# Designing a minibinder against a Bacteroides glycosyltransferase

The target is a family 2 glycosyltransferase from Bacteroides, possibly a single domain of it.

Target sequence: MTAIKSQNRLFSIVIPTWNNLAFLKLCIQSIQRNSYYNHQIIVHVNDGSDGTLEWIKKAGIDYTHSEQNIGVCFAMNMMRTKVKTDYILFLNDDMYVLPFWDKVLYDEIEKLSDNYFFLSATSIQPHTQSASTILANYGDSIETFQEDKLLKEYMNYKINDWMGATIPPNIVHRDIWDLVGGYSIGIVI

Starting binder: SLLEEIVKALIQLAIKASDQLDSSEKFFDWAEKVLREKFGESPPLEEVLSRGEQIVKRVPIYAFSFS

This is the structural model for those sequences.
Amino acid sequence: MTAIKSQNRLFSIVIPTWNNLAFLKLCIQSIQRNSYYNHQIIVHVNDGSDGTLEWIKKAGIDYTHSEQNIGVCFAMNMMRTKVKTDYILFLNDDMYVLPFWDKVLYDEIEKLSDNYFFLSATSIQPHTQSASTILANYGDSIETFQEDKLLKEYMNYKINDWMGATIPPNIVHRDIWDLVGGYSIGIVI
Amino acid sequence: SLLEEIVKALIQLAIKASDQLDSSEKFFDWAEKVLREKFGESPPLEEVLSRGEQIVKRVPIYAFSFS
């Protein structure tokens, strides 16, 4: 961990999970190892009988729990009650954040004149390409993950021209989260 | 306020557009059409539309996804 010194937490990172402990551990490790700033981590555990519930309690990570899968929208609403920072970042439990990921996002936030924004990152993924992702295969399991290769190569990729909040990681101000009603709304326009 | 309602709607449209539109131009063309129909013409709407790319924005590569 090479974070610049701060005891203040910058983002509240909200991560829904559903019996996916090995990926969740790697996801959280990447936040701890690759972040520039300190963050609050909050996990919603759907079920958790694969050892997730026991692990999250032992790790002392803020969490919410449901006996069954309640879906991303309700999970996000439950986690909102634990948010203690100004920024809410939604992250999937099978994502690995890259060095300085948070500094780049926060630098973009600082360029804006107010809190009216919805920012998302481009992700790299192994088997499909979409408008918001880059196709490159660094493994699709914990056992095949090519971490060192990924960390050496990721800066070589160009982003696609896509604007819009499609997949995590994405970040909003907590007041905008409350204004839009979180991610739980069926879109009524 | 009306400004806040229009910003709310723009962000909701970005969420709805997930993986259905493949360029920012397509998204903002579509979003402008929807917002004008819903809210009519007003200074707050023009402000949101002129700032759209600052409000809903994608930033450089900072995650790997296993799936």

Every structure and effect on binding here is a computed estimate, plausible but never measured.

## Step 1

Would you keep the binder variant with I15E, S24P and K57R, or drop it?

Prediction: either way; binding hardly shifts, so the starting design remains the running best.

On the binder's first strand, R57 preserves lysine's salt bridge to target E108 and its backbone bonds to F118 and S120, suggesting that either positive side chain serves. In the helices, E15 settles against target F118 and I187, while position 24 trades target M163 for W162.

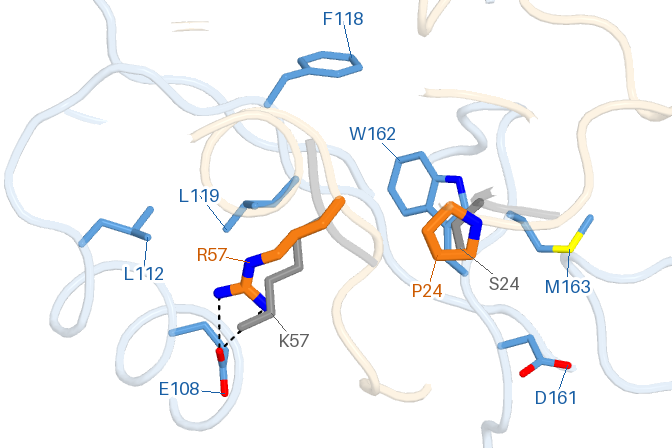
K57R and S24P near target E108, F118, W162 and M163, with old side chains gray, new ones orange and target residues blue. Only one of the repeated predictions is pictured each time, with dashes for its possible hydrogen bonds; the text counts only contacts that most of the models share.

## Step 2

Is V7L with R58F harmful or helpful to the complex?

Prediction: neither; the pair is roughly neutral and is set aside.

In the first helix, leucine touches target Y116 just as valine does. Strand residue 58 gives up arginine's hydrogen bonds, including one to target T122, and lays a ring against S120, W162, M163 and A165. The new packing may offset the lost polar contacts.

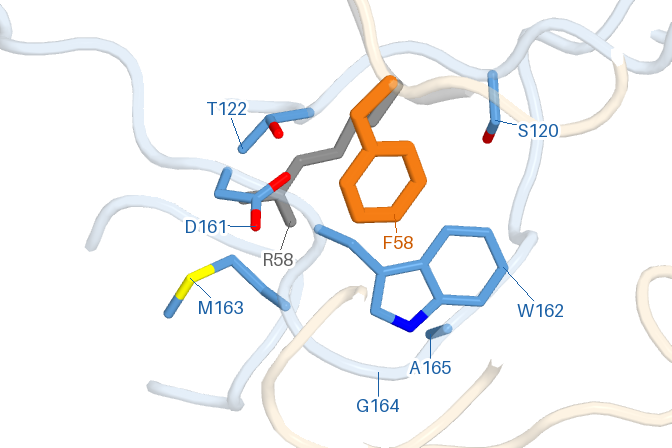
R58F beside target S120, T122, W162, M163 and A165.

## Step 3

Would you expect L3A, V59A and Y62F to destabilise the complex?

Prediction: no, stability likely stays the same, and the running best stands.

A3 lets go of target Y116. The smaller A59 leaves target L105, E108 and A121 for L119 but keeps its backbone bond to S120. On the second strand, F62 retains tyrosine's backbone bonds to target L98 and T122. Backbone pairing may be what lets these strands tolerate trimming.

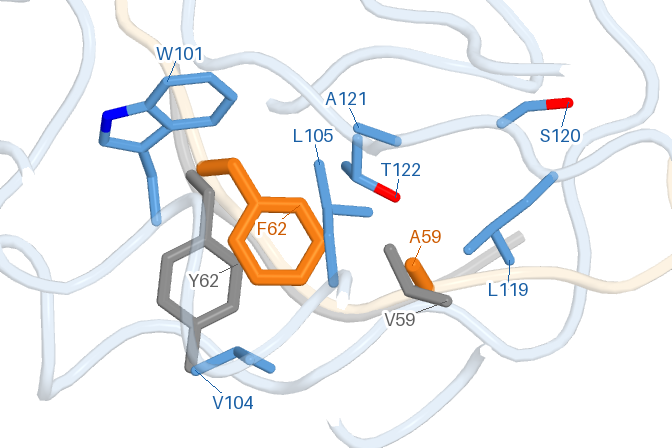
Y62F and V59A among target W101, L105, L119, S120 and T122.

## Step 4

For binding, is the A14R and F27I variant an upgrade or a downgrade?

Prediction: a downgrade, so it is discarded.

Beforehand, A14 in the first helix grazes target G164, and F27 in the second rests against target W162. The variant cannot be placed reliably, so its contacts are unknown. Arginine might crowd a space suited to alanine, or the ring might be missed.

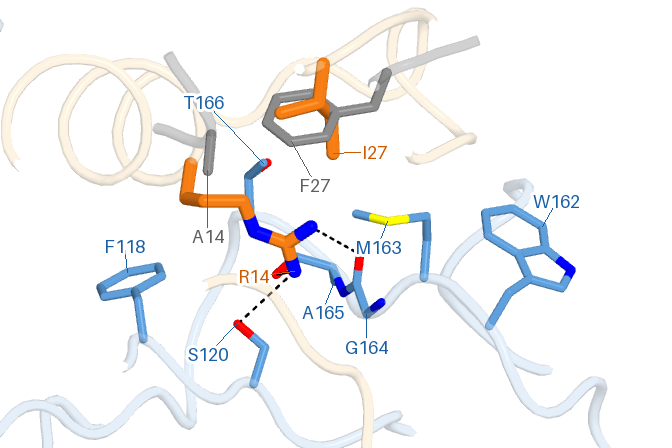
A14R and F27I near target F118, W162 and G164.

## Step 5

Consider I11Q with F66V. Does the pair raise, lower or preserve binding?

Prediction: it lowers binding sharply and is dropped.

In the running best, helix residue I11 meets target F118, and tail residue F66 occupies a pocket lined by target F23, L26, F145 and the G139–S141 loop. No trustworthy arrangement emerges for the variant. Making one hydrophobic contact polar and shrinking another could each contribute.

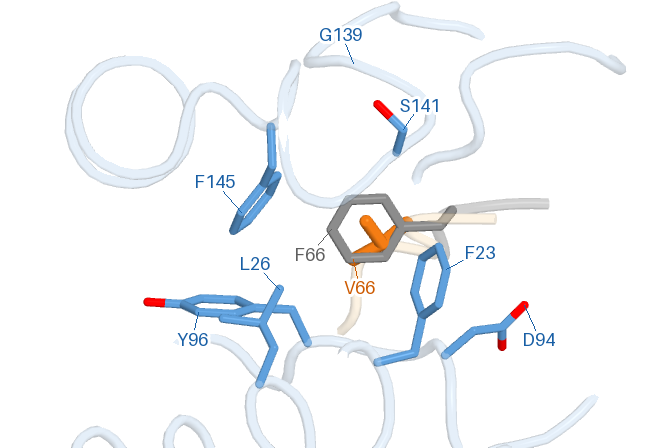
F66V in the pocket of target F23, L26 and F145.

## Step 6

Do Q12H and P60F help or hurt?

Prediction: neither, and the running best is unchanged.

Helix position 12 moves from target I185 to V180, where histidine hydrogen-bonds to the backbone. Between the binder's strands, proline's contact with target V104 is lost, and F60 only skims T122, M155, Y157 and I159. A large ring probably adds little without a snug site.

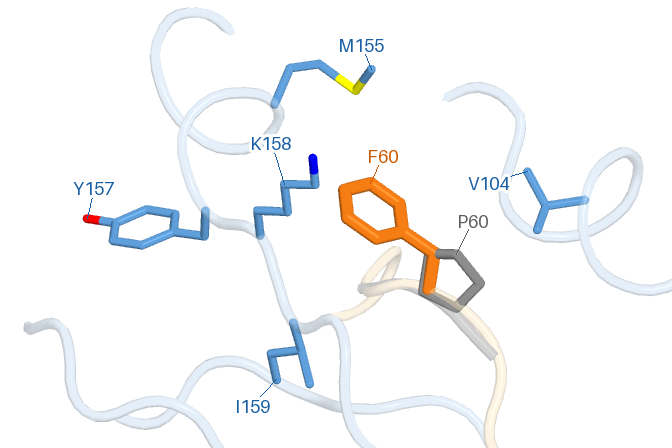
P60F near target V104, M155, Y157 and I159.

## Step 7

Would you keep the I15G and P60D variant or drop it?

Prediction: keep it; binding improves, and this becomes the running best.

Helix position 15 stays peripheral, brushing target T166 instead of I187. D60 leaves target V104 for I159, and binder L21 gains a backbone hydrogen bond to target W162. Removing proline may let the loop relax, but phenylalanine brings no such gain in step 6, and neither replacement is tested alone.

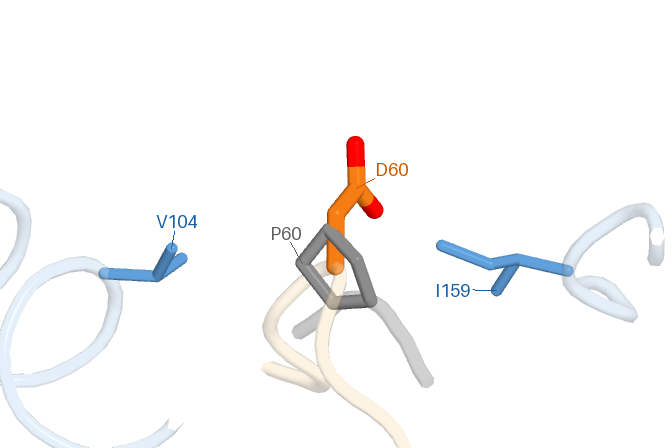
P60D with target V104 and I159.

## Step 8

Is E4R with F27L harmful or helpful to the complex?

Prediction: very harmful, so neither is kept.

E4, in the first helix, lies against target Y116 and L179; arginine reverses its charge. Binder F27 now has no persistent target contact, though it could support the binder's own fold. The variant's placement is too uncertain for contacts to explain the loss.

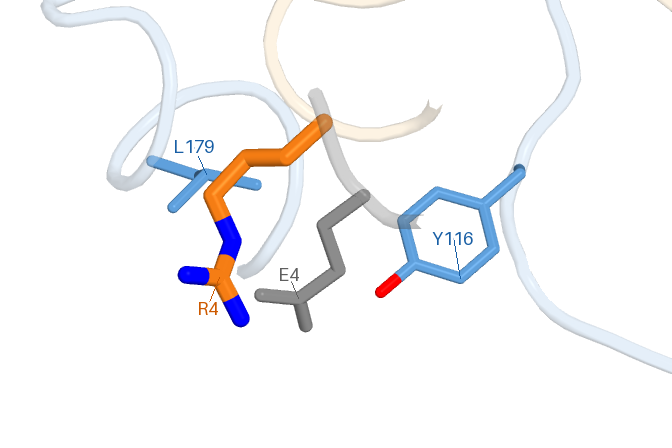
E4R beside target Y116 and L179.

## Step 9

Would you expect F27E and Y62E to destabilise the complex?

Prediction: yes, probably severely, and the pair is rejected.

In the running best, Y62 nestles among target T122, I124, I134, Y154 and I159. E62 instead meets target W101, V104 and A121 and forms a salt bridge with K158. E27 only grazes target A165 and T166, and the whole binder shifts. One salt bridge seems poor compensation for turning two aromatic residues into charges.

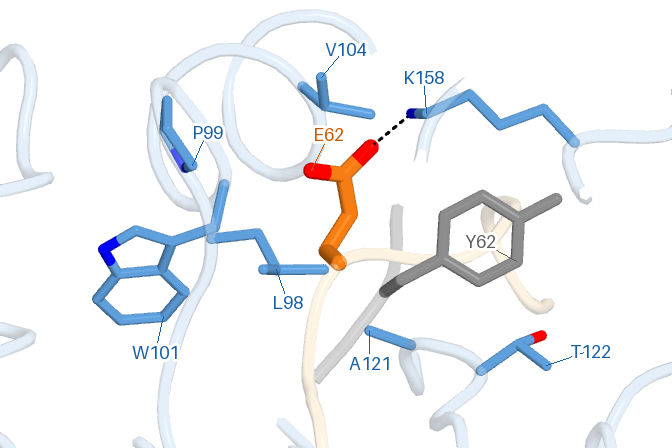
Y62E among target W101, V104, A121 and K158.

## Step 10

For binding, is the K8R, K16R and F66W variant an upgrade or a downgrade?

Prediction: a downgrade, and it goes no further.

In the first helix, R8 keeps lysine's contacts with target L179 and V180, while R16 makes only slight contact with I185 and G186. W66 still reaches target F23, L26 and F145, gaining Y96 but losing S141. Tryptophan may be too bulky, although binder L21 and R58 also lose hydrogen bonds to target W162.

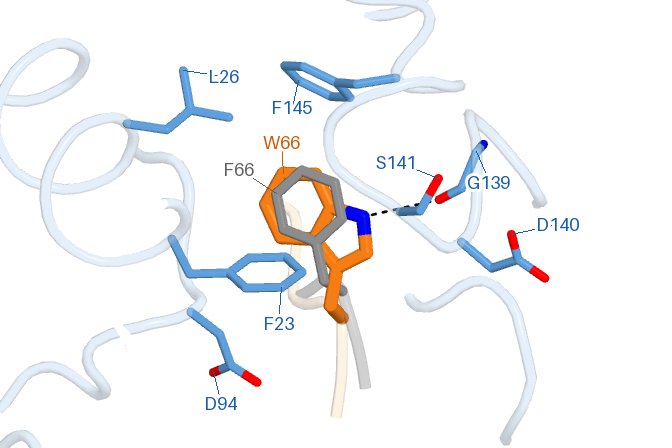
F66W among target F23, L26, S141 and F145.

## Step 11

Consider D19E with I61G. Does the pair raise, lower or preserve binding?

Prediction: it raises binding, giving a new running best.

Loop position 19 makes no lasting target contact in either form. Glycine strips away strand residue I61's contacts with target W101, V104, L105 and A121, yet keeps the backbone bond to T122. Binder K57, Y62 and A63 gain packing against target E108, L98 and V97, respectively. Perhaps less bulk lets the strand seat better, though E19 may contribute.

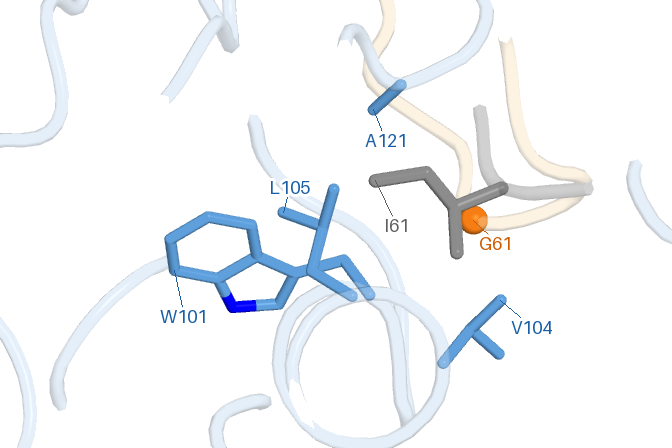
I61G beside target W101, V104, L105 and A121.

## Step 12

Do S23T, R51Y and F66I help or hurt?

Prediction: they hurt badly and are discarded.

Y51, in the third helix, forfeits arginine's salt bridge to target D114. I66 retains most pocket contacts but lacks a ring, and T23 loses serine's light touch on target D161 and W162. The binder shifts, pulling its L3, E4 and V7 off target Y116. The salt bridge may help hold the helices in position.

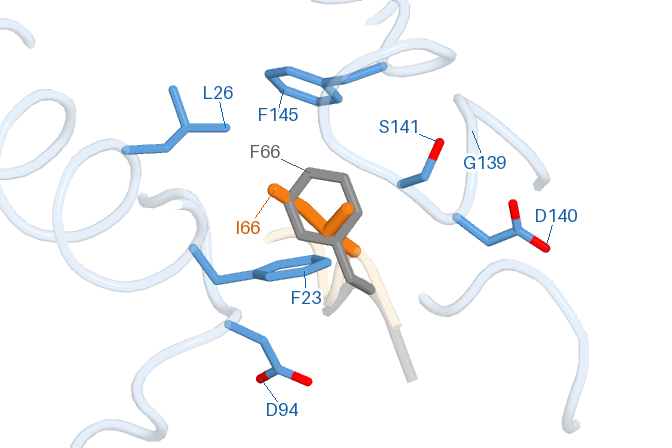
F66I among target F23, L26, S141 and F145.

## Step 13

Would you keep the K16M, S18Q and V59K variant or drop it?

Prediction: drop it; binding suffers heavily.

K59 forms a salt bridge with target E108 but abandons valine's contacts with V104 and L105. Loop residue Q18 gains a hydrogen bond to target N170, and position 16 stays uninvolved. Meanwhile, binder L3 and E4 leave target Y116. Since alanine is tolerated at 59 in step 3, a long, charged side chain beside this hydrophobic patch is a plausible culprit.

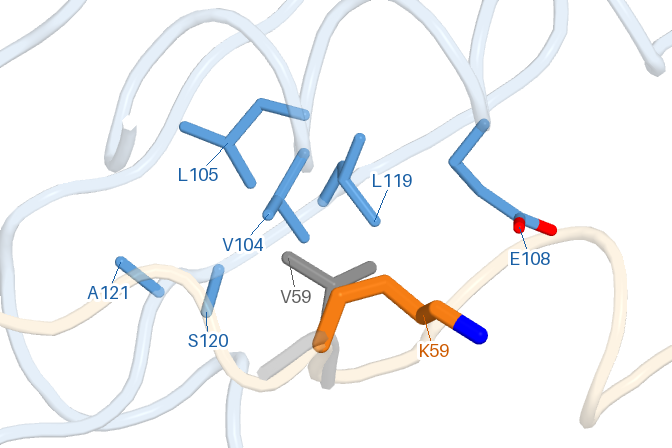
V59K near target V104, L105 and E108.

## Step 14

Are W30F, P44E and G52A harmful or helpful to the complex?

Prediction: helpful, and all three join the running best.

None of these helix positions holds a target contact before or after. Elsewhere, binder I11 gains target V180 and A14 gains target F118, while F27 loses target W162. The benefit is presumably indirect: alanine and glutamate generally suit helices better than glycine and proline, and the smaller ring may adjust the binder's core.

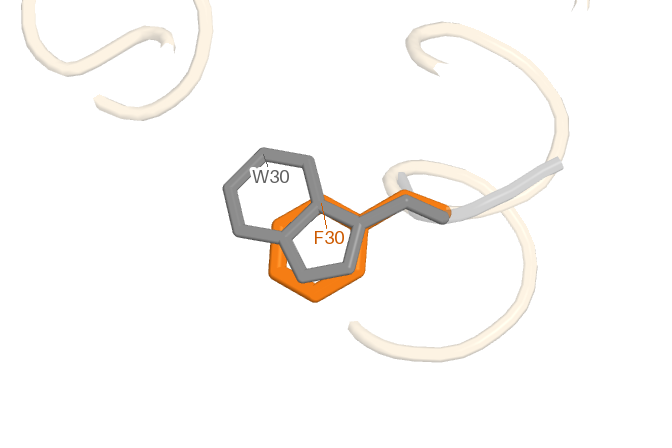
W30F, with no target residue near enough to be drawn.

## Step 15

Would you expect K8Y and R58M to destabilise the complex?

Prediction: yes, the complex is likely weakened, so the running best stands.

Y8 keeps target V180 but loses L179, and binder I11 and A14 lose their newly gained contacts. M58 touches target T122 and W162 but lacks arginine's hydrogen bond to T122. Phenylalanine also loses that bond, without an overall penalty, in step 2, so disturbed helix packing may matter here.

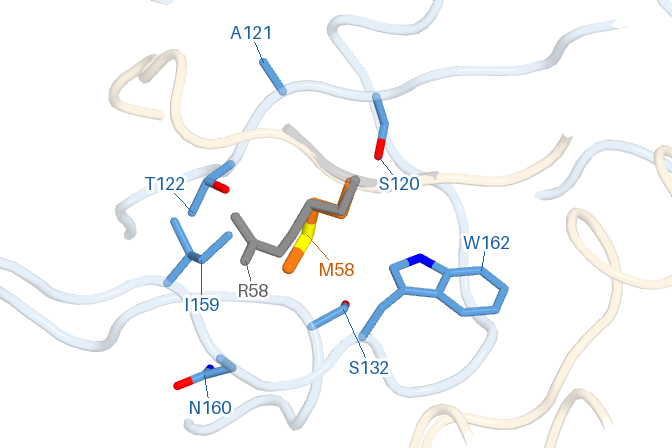
R58M near target T122, I159 and W162.

## Step 16

For binding, is the D60N and F66H variant an upgrade or a downgrade?

Prediction: a downgrade, and it is left behind.

N60, like aspartate, only skims target V104 and T122. H66 keeps target F23 and F145 and hydrogen-bonds to the backbone of D94, but loses L26, G139 and S141. A smaller, more polar ring probably fills this pocket less well.

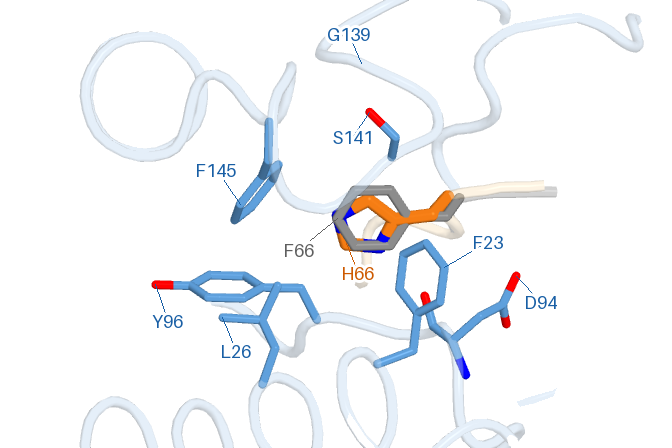
F66H among target F23, L26, D94 and F145.

## Step 17

Consider A14S, K16H and S67N. Do they raise, lower or preserve binding?

Prediction: they preserve it, and the running best stays.

S14 trades contact with target F118 for hydrogen bonds to the G164 and T166 backbones. H16, previously marginal as lysine, bonds to the backbone of target I185. Terminal N67 keeps serine's bond to target D94. The extra hydrogen bonds may merely replace ones made with water.

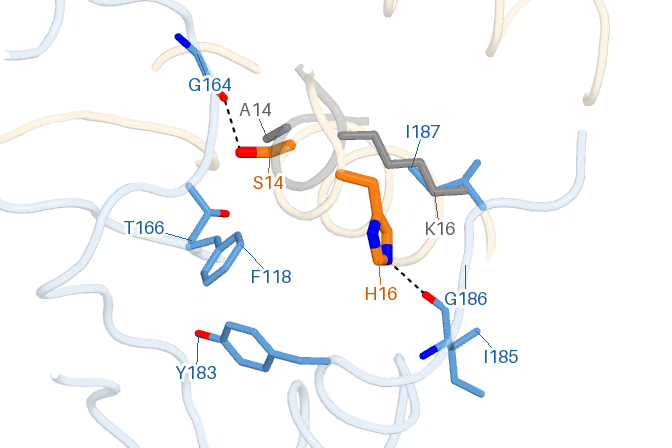
A14S and K16H near target F118, G164, T166 and I185.

## Step 18

Do I11M, S23M and S65A help or hurt?

Prediction: they hurt greatly and are dropped.

M11 keeps target F118 but swaps V180 for I176, while binder K8 loses target L179 and A14 loses target F118. M23 withdraws from target D161–M163. Strand residue A65 preserves serine's contacts with target M95 and I124. The helices may seat less well, but these modest changes do not fully explain so large a loss.

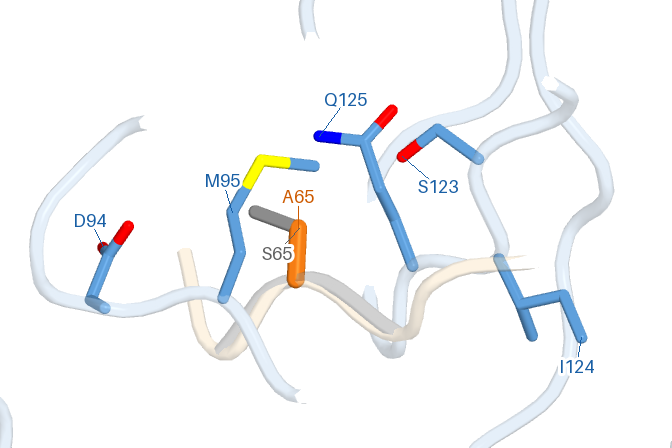
S65A beside target M95 and I124.

## What this target wants

The best design comes from step 14 and carries I15G, D19E, W30F, P44E, G52A, P60D and I61G. It is predicted to bind far better than the start, with a confidently modelled interface.

Final binder: SLLEEIVKALIQLAGKASEQLDSSEKFFDFAEKVLREKFGESPELEEVLSRAEQIVKRVDGYAFSFS

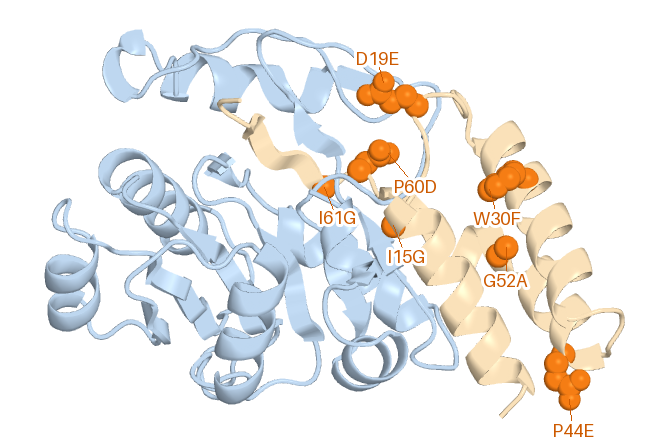
The final complex, with the target pale blue, the binder pale orange and side chains that differ from the start as orange spheres.

Every step combines replacements, so preferences at single positions are inferences. The predictions favor a binder whose residues 55–66 pair through their backbone with target F118, S120, T122, I124, L98, Y96 and D94. Along this stretch, they favor a positive side chain at 57 for target E108, a small hydrophobic one at 59, and aromatic rings at 62 and at 64, which lies among target P126, Y138, F145 and L150. Phenylalanine suits 66, where every alternative tried belongs to a poorer variant.

On the helices, they favor I11 against target F118 and V180, a small residue at 14, and R51 for target D114. Less bulk at 61 and helix-friendly residues away from the interface accompany predicted gains. They argue against a charge at 59 or 62, replacing F27, and giving up hydrophobic packing just to add a salt bridge.